Side-chain changes in a nanobody designed against an acyl carrier protein

The target was the acyl carrier protein of Phytoplasma mali.

Target sequence: MIFQKIQEFIAEQLSIDKNNIKLESDLKEDLGIDSIDAVGLIIKIEEFFKLEVSDETLQKFKNVKDILEYIQQHVDNYDYLEKK

Starting nanobody, numbered sequentially rather than by an antibody scheme: EVQLVESGGGLVQPGGSLRLSCAASGFSSIRYSIIHWVRRAPGKGEELVARILVVFGETYYADSVKGRFTISADISKNTAYLQMNSLRVEDTAVYYCARLDLLASVLTGLPPQLHWGQGTLVTVSS

The two are predicted to dock like this:
Amino acid sequence: MIFQKIQEFIAEQLSIDKNNIKLESDLKEDLGIDSIDAVGLIIKIEEFFKLEVSDETLQKFKNVKDILEYIQQHVDNYDYLEKK
Amino acid sequence: EVQLVESGGGLVQPGGSLRLSCAASGFSSIRYSIIHWVRRAPGKGEELVARILVVFGETYYADSVKGRFTISADISKNTAYLQMNSLRVEDTAVYYCARLDLLASVLTGLPPQLHWGQGTLVTVSS
Repeated sequence: MIFQKIQEFIAEQLSIDKNNIKLESDLKEDLGIDSIDAVGLIIKIEEFFKLEVSDETLQKFKNVKDILEYIQQHVDNYDYLEKK
Repeated sequence: EVQLVESGGGLVQPGGSLRLSCAASGFSSIRYSIIHWVRRAPGKGEELVARILVVFGETYYADSVKGRFTISADISKNTAYLQMNSLRVEDTAVYYCARLDLLASVLTGLPPQLHWGQGTLVTVSS
């Protein structure tokens, strides 16, 4: 659920096939995300998951897995994941 | 609607310093904005002096000002700054700030638009 949504946002931002986006995909090296793409992606994540991501945390994101783990930590009472 | 208000211009001697401010009014933060400083000198067109992608602190400077000017932003005050040191007569110009709001673009689905301030005059003269 969370990973699939991250794939959708990255695919939308970059106009690429979401099935080519893996947990281990490096945001810059594998996916080619530049700084403006990163801003677009972070905005989509913040608005959908109702999160605020600090500047320090943004600098630490290297691959898709880093984003997934961050979101999982910040929705830990499972309200979003358990609603269907 | 976003308004940009420049301040800090004035008359200064060569070698002096000035600090320009660009205060963004409205409810939207400059966190996800690109802020530009652009100048227009007498008899010349517009020159991009500096810009900053605020959230990442990524900057650009024209060669003519590199090492002398520093662009910065304070998100808590919703304000960008241009620190101008070692000023020269050729720095005399009207300085404008311009904002590209990437957050508004994502939320509306529309292309980002530049919004311009009114400008502040900097005169470097003996």

All structures, and all verdicts on whether a mutation strengthened, weakened or preserved binding, were computed rather than measured.

1. The first candidate changed binder Glu58 to Arg in CDR2 and Leu102 to Glu in CDR3. Glu58 had hydrogen-bonded to target Ser35, and Leu102 had rested against target Val39. Predicted binding was far weaker, and no reliable complex emerged. A lost hydrogen bond or a charge beside the nonpolar valine could have been responsible.

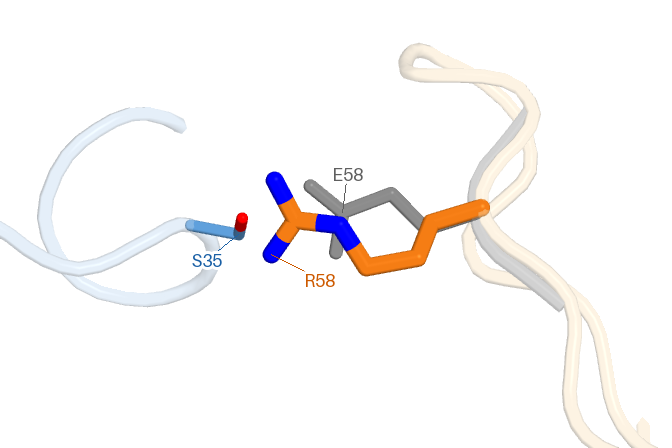
Glu58 to Arg, overlaid on the earlier pose near target Ser35, with the old side chain gray, the new one orange and the target blue. Only one of the repeated predictions is pictured each time, with dashes for its possible hydrogen bonds; the text counts only contacts that most of the models share.

2. Binder Gly57 was mutated to Tyr and Leu114 to Tyr; neither original residue had touched the target consistently. The candidate ranked better and became the best design so far. Neither tyrosine made a steady contact, leaving the gain unexplained.

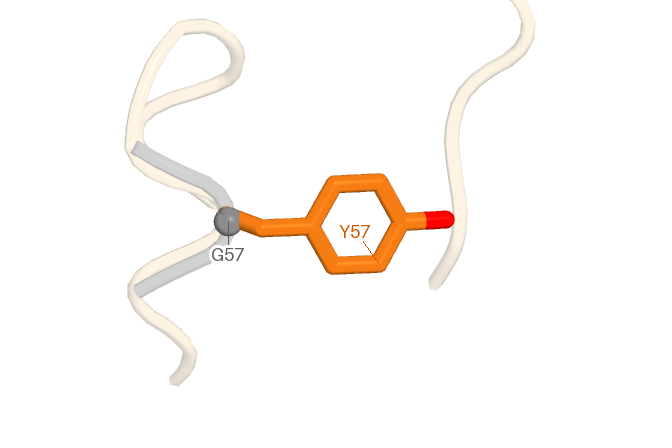
Gly57 to Tyr, with no target residue close enough to draw.

3. In CDR3, Ser105 to Ala and Gln113 to Glu accompanied Val106 to Phe. Only Val106 had steadily engaged the target, at Ile43 and Lys44. The calculation disfavored this set. Phe106 covered target Val39, Gly40 and Ile43 while the other two stayed out of contact, which offered no clear reason for the decline.

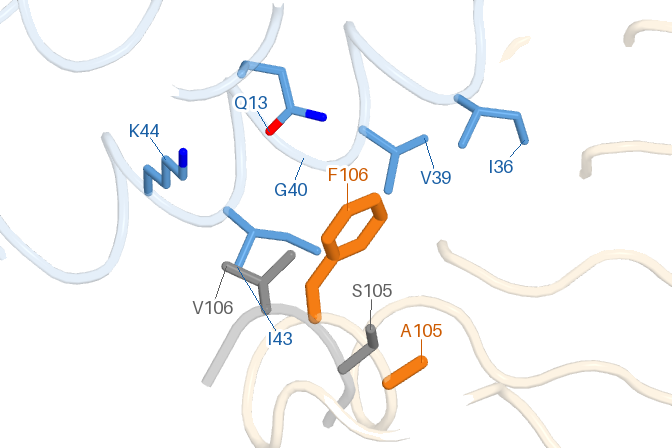
Val106 to Phe and Ser105 to Ala, near target Val39, Gly40, Ile43 and Lys44.

4. The next candidate combined Phe56 to Leu, Ser105 to Arg and Pro112 to Phe. Of these residues, only Phe56 had held contacts, with target Ser35, Ala38, Val39 and Leu58. The modelled interface deteriorated. Leu56 traded target Ala38 for Ile42, and binder Arg31 switched its salt bridge from target Asp55 to Glu46. Binder Tyr32 and Leu103 lost packing against target Val39 and Ile43, respectively, a possible cause.

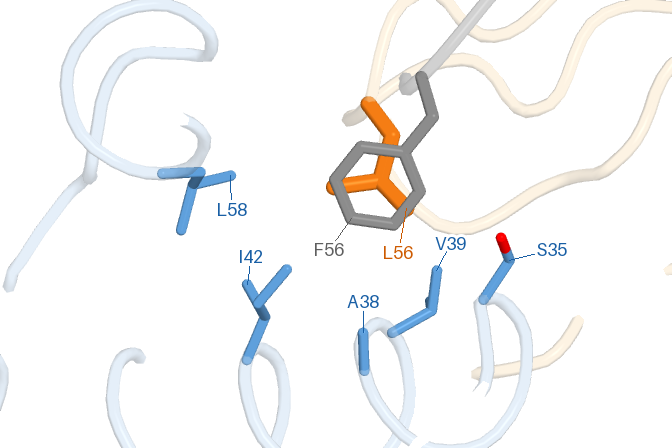
Phe56 to Leu, among target Ser35, Ala38, Val39, Ile42 and Leu58.

5. Arg31 to Gln and Tyr32 to Asn, both in CDR1, were combined with Glu58 to Gly. Arg31 had bonded to target Asp55 and the target Val53 backbone, and Glu58 to target Ser35. Tyr32 had lain across target Val39, Ile42 and Ile43 while hydrogen-bonding to target Glu46. The candidate ranked far worse and could not be placed confidently, perhaps because the shorter residues no longer reached these partners.

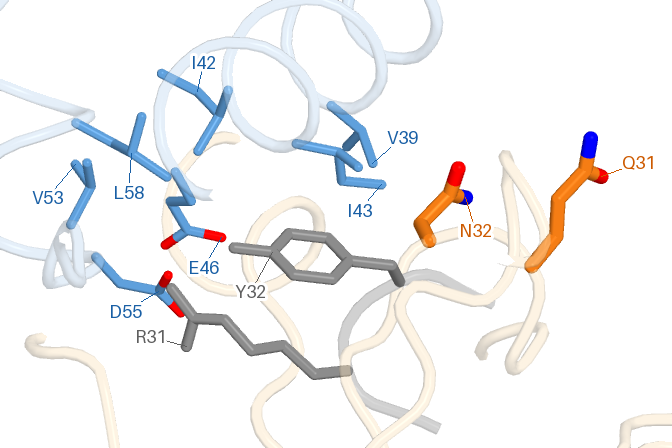
Tyr32 to Asn and Arg31 to Gln, near target Ile43, Glu46, Val53 and Asp55.

6. Phe56 to Thr and Leu102 to Val shortened two binder side chains that had both touched target Val39. The pair was predicted to be severely damaging. No dependable binding geometry remained, suggesting that this nonpolar surface needed fuller coverage.

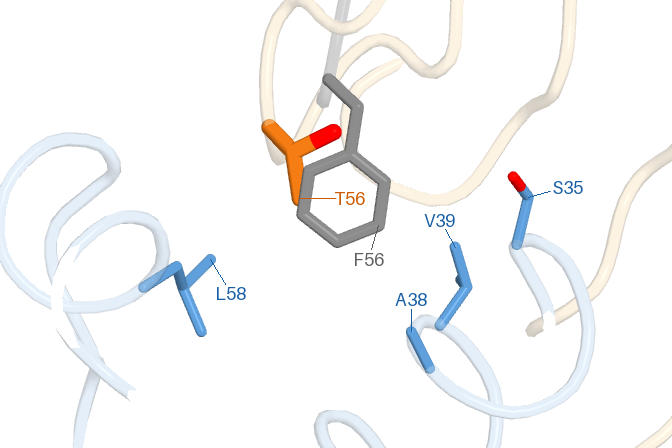
Phe56 to Thr, beside target Ser35, Ala38, Val39 and Leu58.

7. Tyr32 to Val, Glu58 to Gln and Leu103 to Asn were tested together. Tyr32 and Leu103 had shared target Ile43, while Glu58 had bonded to target Ser35. The calculation strongly disfavored the candidate and left its position uncertain. Losing the aromatic ring and setting a polar amide beside the isoleucine may both have mattered.

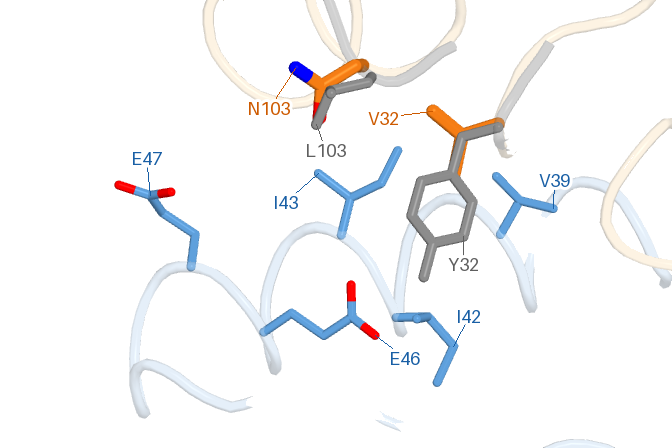
Tyr32 to Val and Leu103 to Asn, near target Val39, Ile43, Glu46 and Glu47.

8. Tyr32 to Arg and Glu58 to Met replaced the hydrogen-bond partners of target Glu46 and Ser35, while Leu107 to Ile altered a neighbor of target Glu47. Predicted binding was again much weaker, without a credible complex. Although arginine can pair with glutamate, it may have substituted poorly for a ring lying on nonpolar residues.

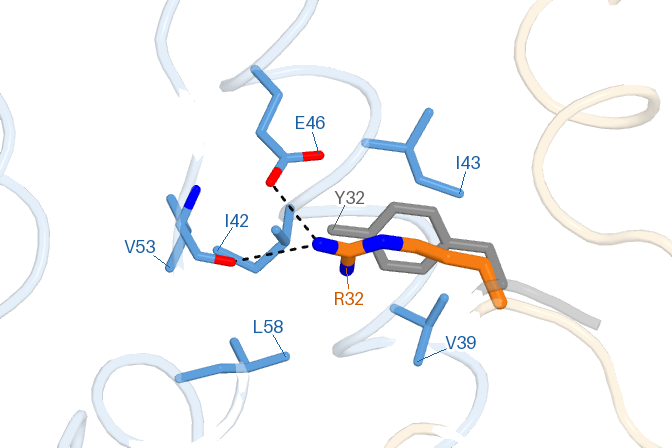
Tyr32 to Arg, facing target Val39, Ile42, Ile43 and Glu46.

9. Phe56 to Leu and Val106 to Phe were joined by Leu107 to Arg. Phe56 had occupied the patch around target Ala38 and Leu58, Val106 had met target Ile43 and Lys44, and Leu107 had leaned on target Glu47. The modelled interface improved, and all three were carried forward. Leu56 touched target Ser35, Ile42 and Leu58 and made a backbone hydrogen bond to target Gln59. Phe106 spread over target Ile36, Val39, Gly40 and Ile43, and binder Arg31 again exchanged target Asp55 for Glu46. Arg107 formed a salt bridge with target Glu47. Since the other two mutations had each appeared in a disfavored candidate, this charge pairing plausibly contributed, though it was not isolated.

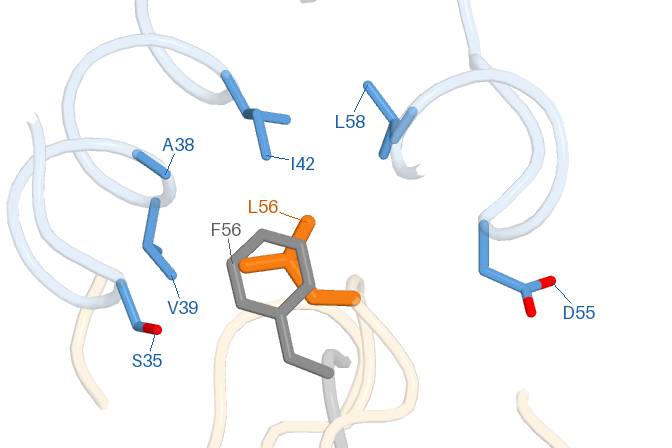
Phe56 to Leu, with target Ser35, Ile42, Asp55 and Leu58.

10. Leu56 to Phe, Tyr57 to Gly and Arg107 to Leu restored three starting residues. Leu56 had bonded to target Gln59, Tyr57 had by now settled against target Asp55, and Arg107 had paired with target Glu47. This candidate ranked far worse than the best design so far. Both bonds and the tyrosine contact disappeared, and binder Phe106 left target Ile36, losses that probably acted together.

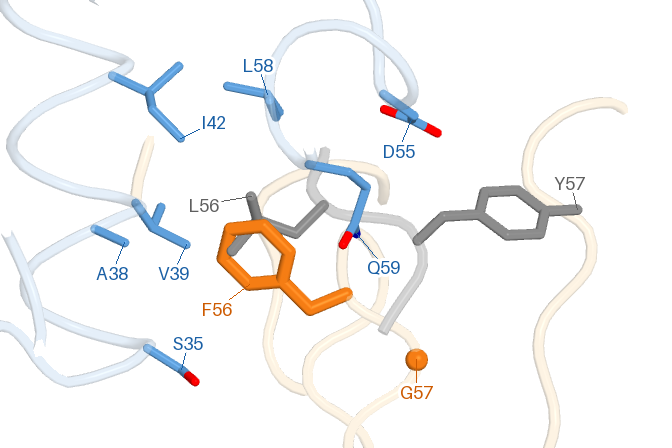
Leu56 to Phe and Tyr57 to Gly, near target Asp55, Leu58 and Gln59.

11. Tyr32 to Trp enlarged the ring at target Val39, Ile43 and Glu46, while Tyr57 to Asn and Arg107 to Ile changed the partners of target Asp55 and Glu47. The combination was heavily disfavored, and the model found no convincing arrangement. Crowding by tryptophan or removal of the positive charge might explain this.

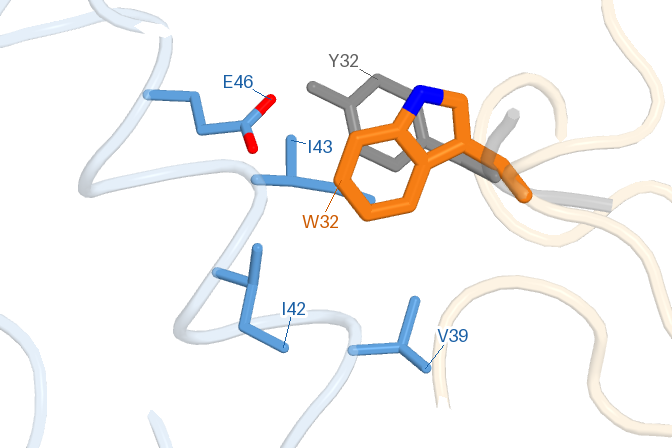
Tyr32 to Trp, beside target Val39, Ile42, Ile43 and Glu46.

12. The binder next received Arg31 to Tyr, Leu53 to Arg and Phe106 to Ala. Arg31 had engaged target Glu46, Glu52 and Val53, Leu53 had touched target Ser35 and Val39, and Phe106 had covered the helix around target Gly40. Much weaker binding was predicted, with no trustworthy placement. The mutations presumably sacrificed a salt bridge and broad packing while bringing charge to a largely nonpolar site.

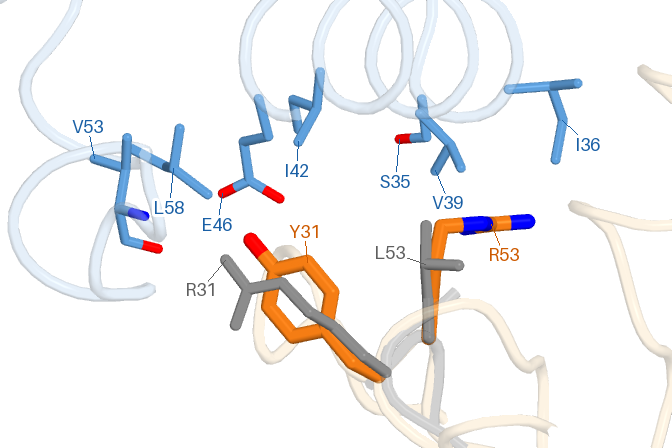
Arg31 to Tyr and Leu53 to Arg, overlaid on the earlier pose near target Ser35, Val39, Glu46 and Val53.

13. Tyr57 to Arg, Phe106 to Val and Pro112 to Phe followed. Tyr57 had lain on target Asp55 and Phe106 around target Gly40, whereas Pro112 had lacked a steady partner. The candidate ranked worse, although Arg57 gained a salt bridge to target Asp55. Val106 reached only target Ile43 and Lys44, Phe112 grazed target Ile36, and binder Tyr32, Leu53 and Leu103 each lost a nonpolar contact. Reduced packing apparently outweighed the new charge pair.

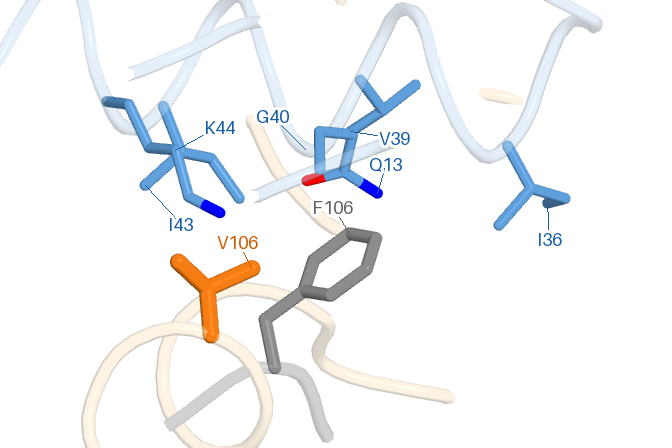
Phe106 to Val, near target Ile36, Gly40, Ile43 and Lys44.

14. Leu56 to Phe altered the partner of target Ile42 and Gln59, while Leu103 to Ile and Phe106 to Asp changed two residues on target Ile43. The modelled interface deteriorated sharply. Ile103 kept its contact, but Phe56 lost both of those partners. Asp106 paired with target Lys44 yet sat near target Glu47, so repulsion may have compounded the loss of the ring.

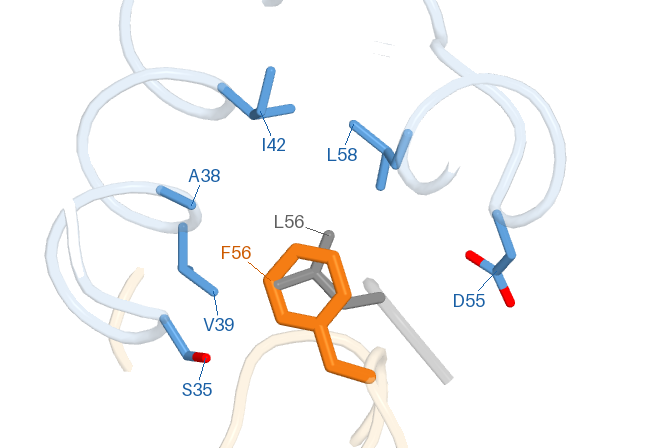
Leu56 to Phe, among target Ala38, Val39, Ile42 and Leu58.

15. Tyr57 to Leu, Leu102 to Phe and Arg107 to Val replaced residues touching target Asp55, Val39 and Glu47, respectively. They were predicted to be highly damaging. Leu57 retained its contact and Phe102 added target Ile36, but Val107 held no partner. The missing salt bridge, with reduced packing by binder Tyr32 and Leu103, was a likely cause.

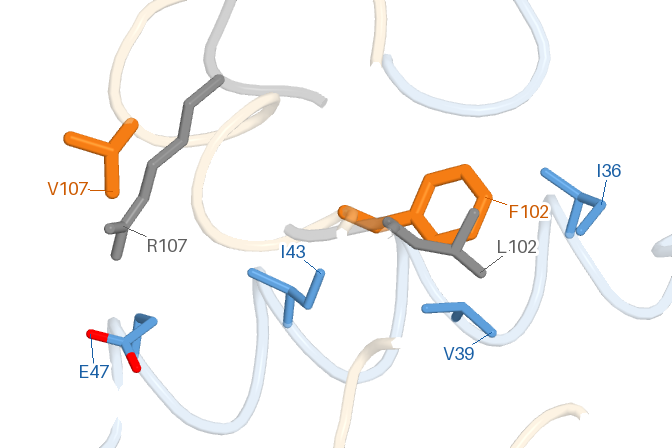
Leu102 to Phe and Arg107 to Val, with target Ile36, Val39, Ile43 and Glu47.

16. Binder Leu53 was changed to Val, Thr108 to Arg and Pro112 to Phe. Only Leu53 had made steady contacts, with target Ser35 and Val39. The calculation favored this candidate, making it the best design so far. The new valine only brushed those residues, Arg108 had no steady partner, and binder Phe106 lost target Val39. Phe112, however, settled on target Ile36, possibly supplying the gain, although it had also appeared in two disfavored candidates.

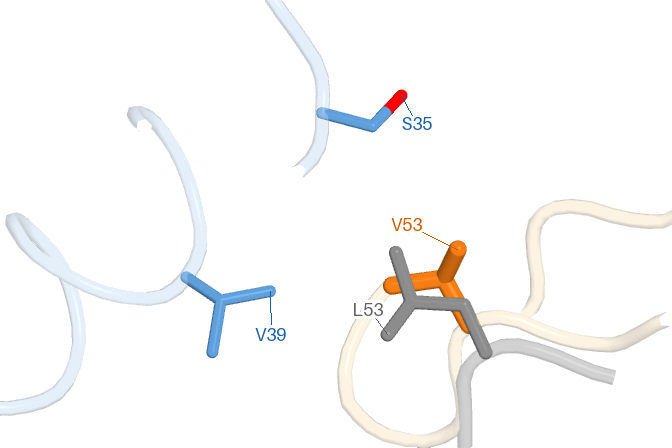
Leu53 to Val, beside target Ser35 and Val39.

17. Leu56 to Phe and Tyr57 to Gly were applied as a pair. Leu56 had contacted target Ile42, Leu58 and Gln59, and Tyr57 target Asp55. The candidate ranked far worse. Phe56 kept those contacts and added target Ala38 and Val39, whereas Gly57 scarcely reached target Asp55. Lost tyrosine packing or a more flexible loop may therefore have been to blame, though the mutations were not separated.

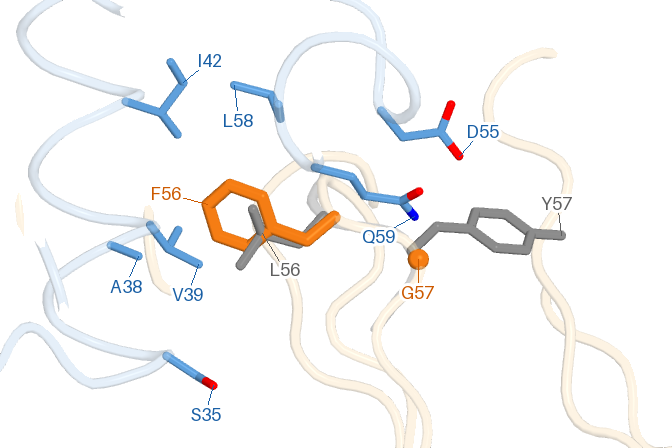
Leu56 to Phe and Tyr57 to Gly, with target Ile42, Asp55, Leu58 and Gln59.

Candidate 16 was the best overall, ranking far better than the starting nanobody, with a confidently predicted interface. It carried the mutations of candidates 2, 9 and 16.

Final sequence: EVQLVESGGGLVQPGGSLRLSCAASGFSSIRYSIIHWVRRAPGKGEELVARIVVVLYETYYADSVKGRFTISADISKNTAYLQMNSLRVEDTAVYYCARLDLLASFRRGLPFQYHWGQGTLVTVSS

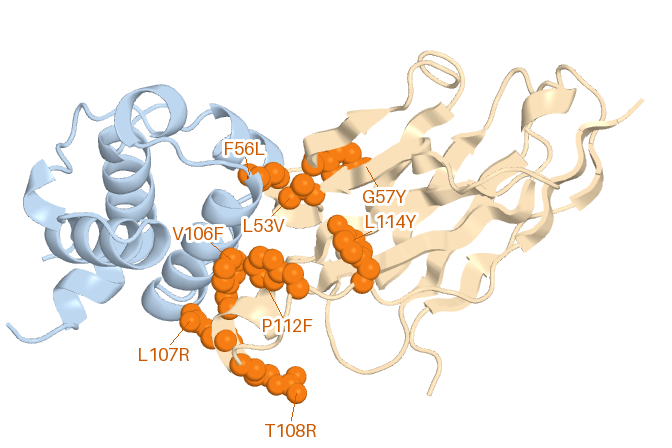
The final complex, with the target pale blue, the binder pale orange and side chains that differ from the start as orange spheres.

The predictions favored a binder that covered the target's nonpolar helical surface at Ile36, Val39, Gly40, Ile42 and Ile43. Aliphatic Val55, Leu56, Leu102 and Leu103 and aromatic Tyr32, Phe106 and Phe112 of the binder provided that cover. Around it, the favored design matched the target's acidic residues, with binder Arg31 and Tyr32 at target Glu46, Arg107 at target Glu47 and Tyr57 against target Asp55. Binder Glu58 kept its hydrogen bond to target Ser35.

Because mutations were always made in groups, preferences at single positions remained inferences. The calculation disfavored every candidate that replaced binder Tyr32 or Glu58, removed Tyr57 or Arg107 once present, shrank Phe106, or put a charge at binder positions 53, 102 or 106. New salt bridges gained at the expense of nonpolar packing did not improve predicted binding.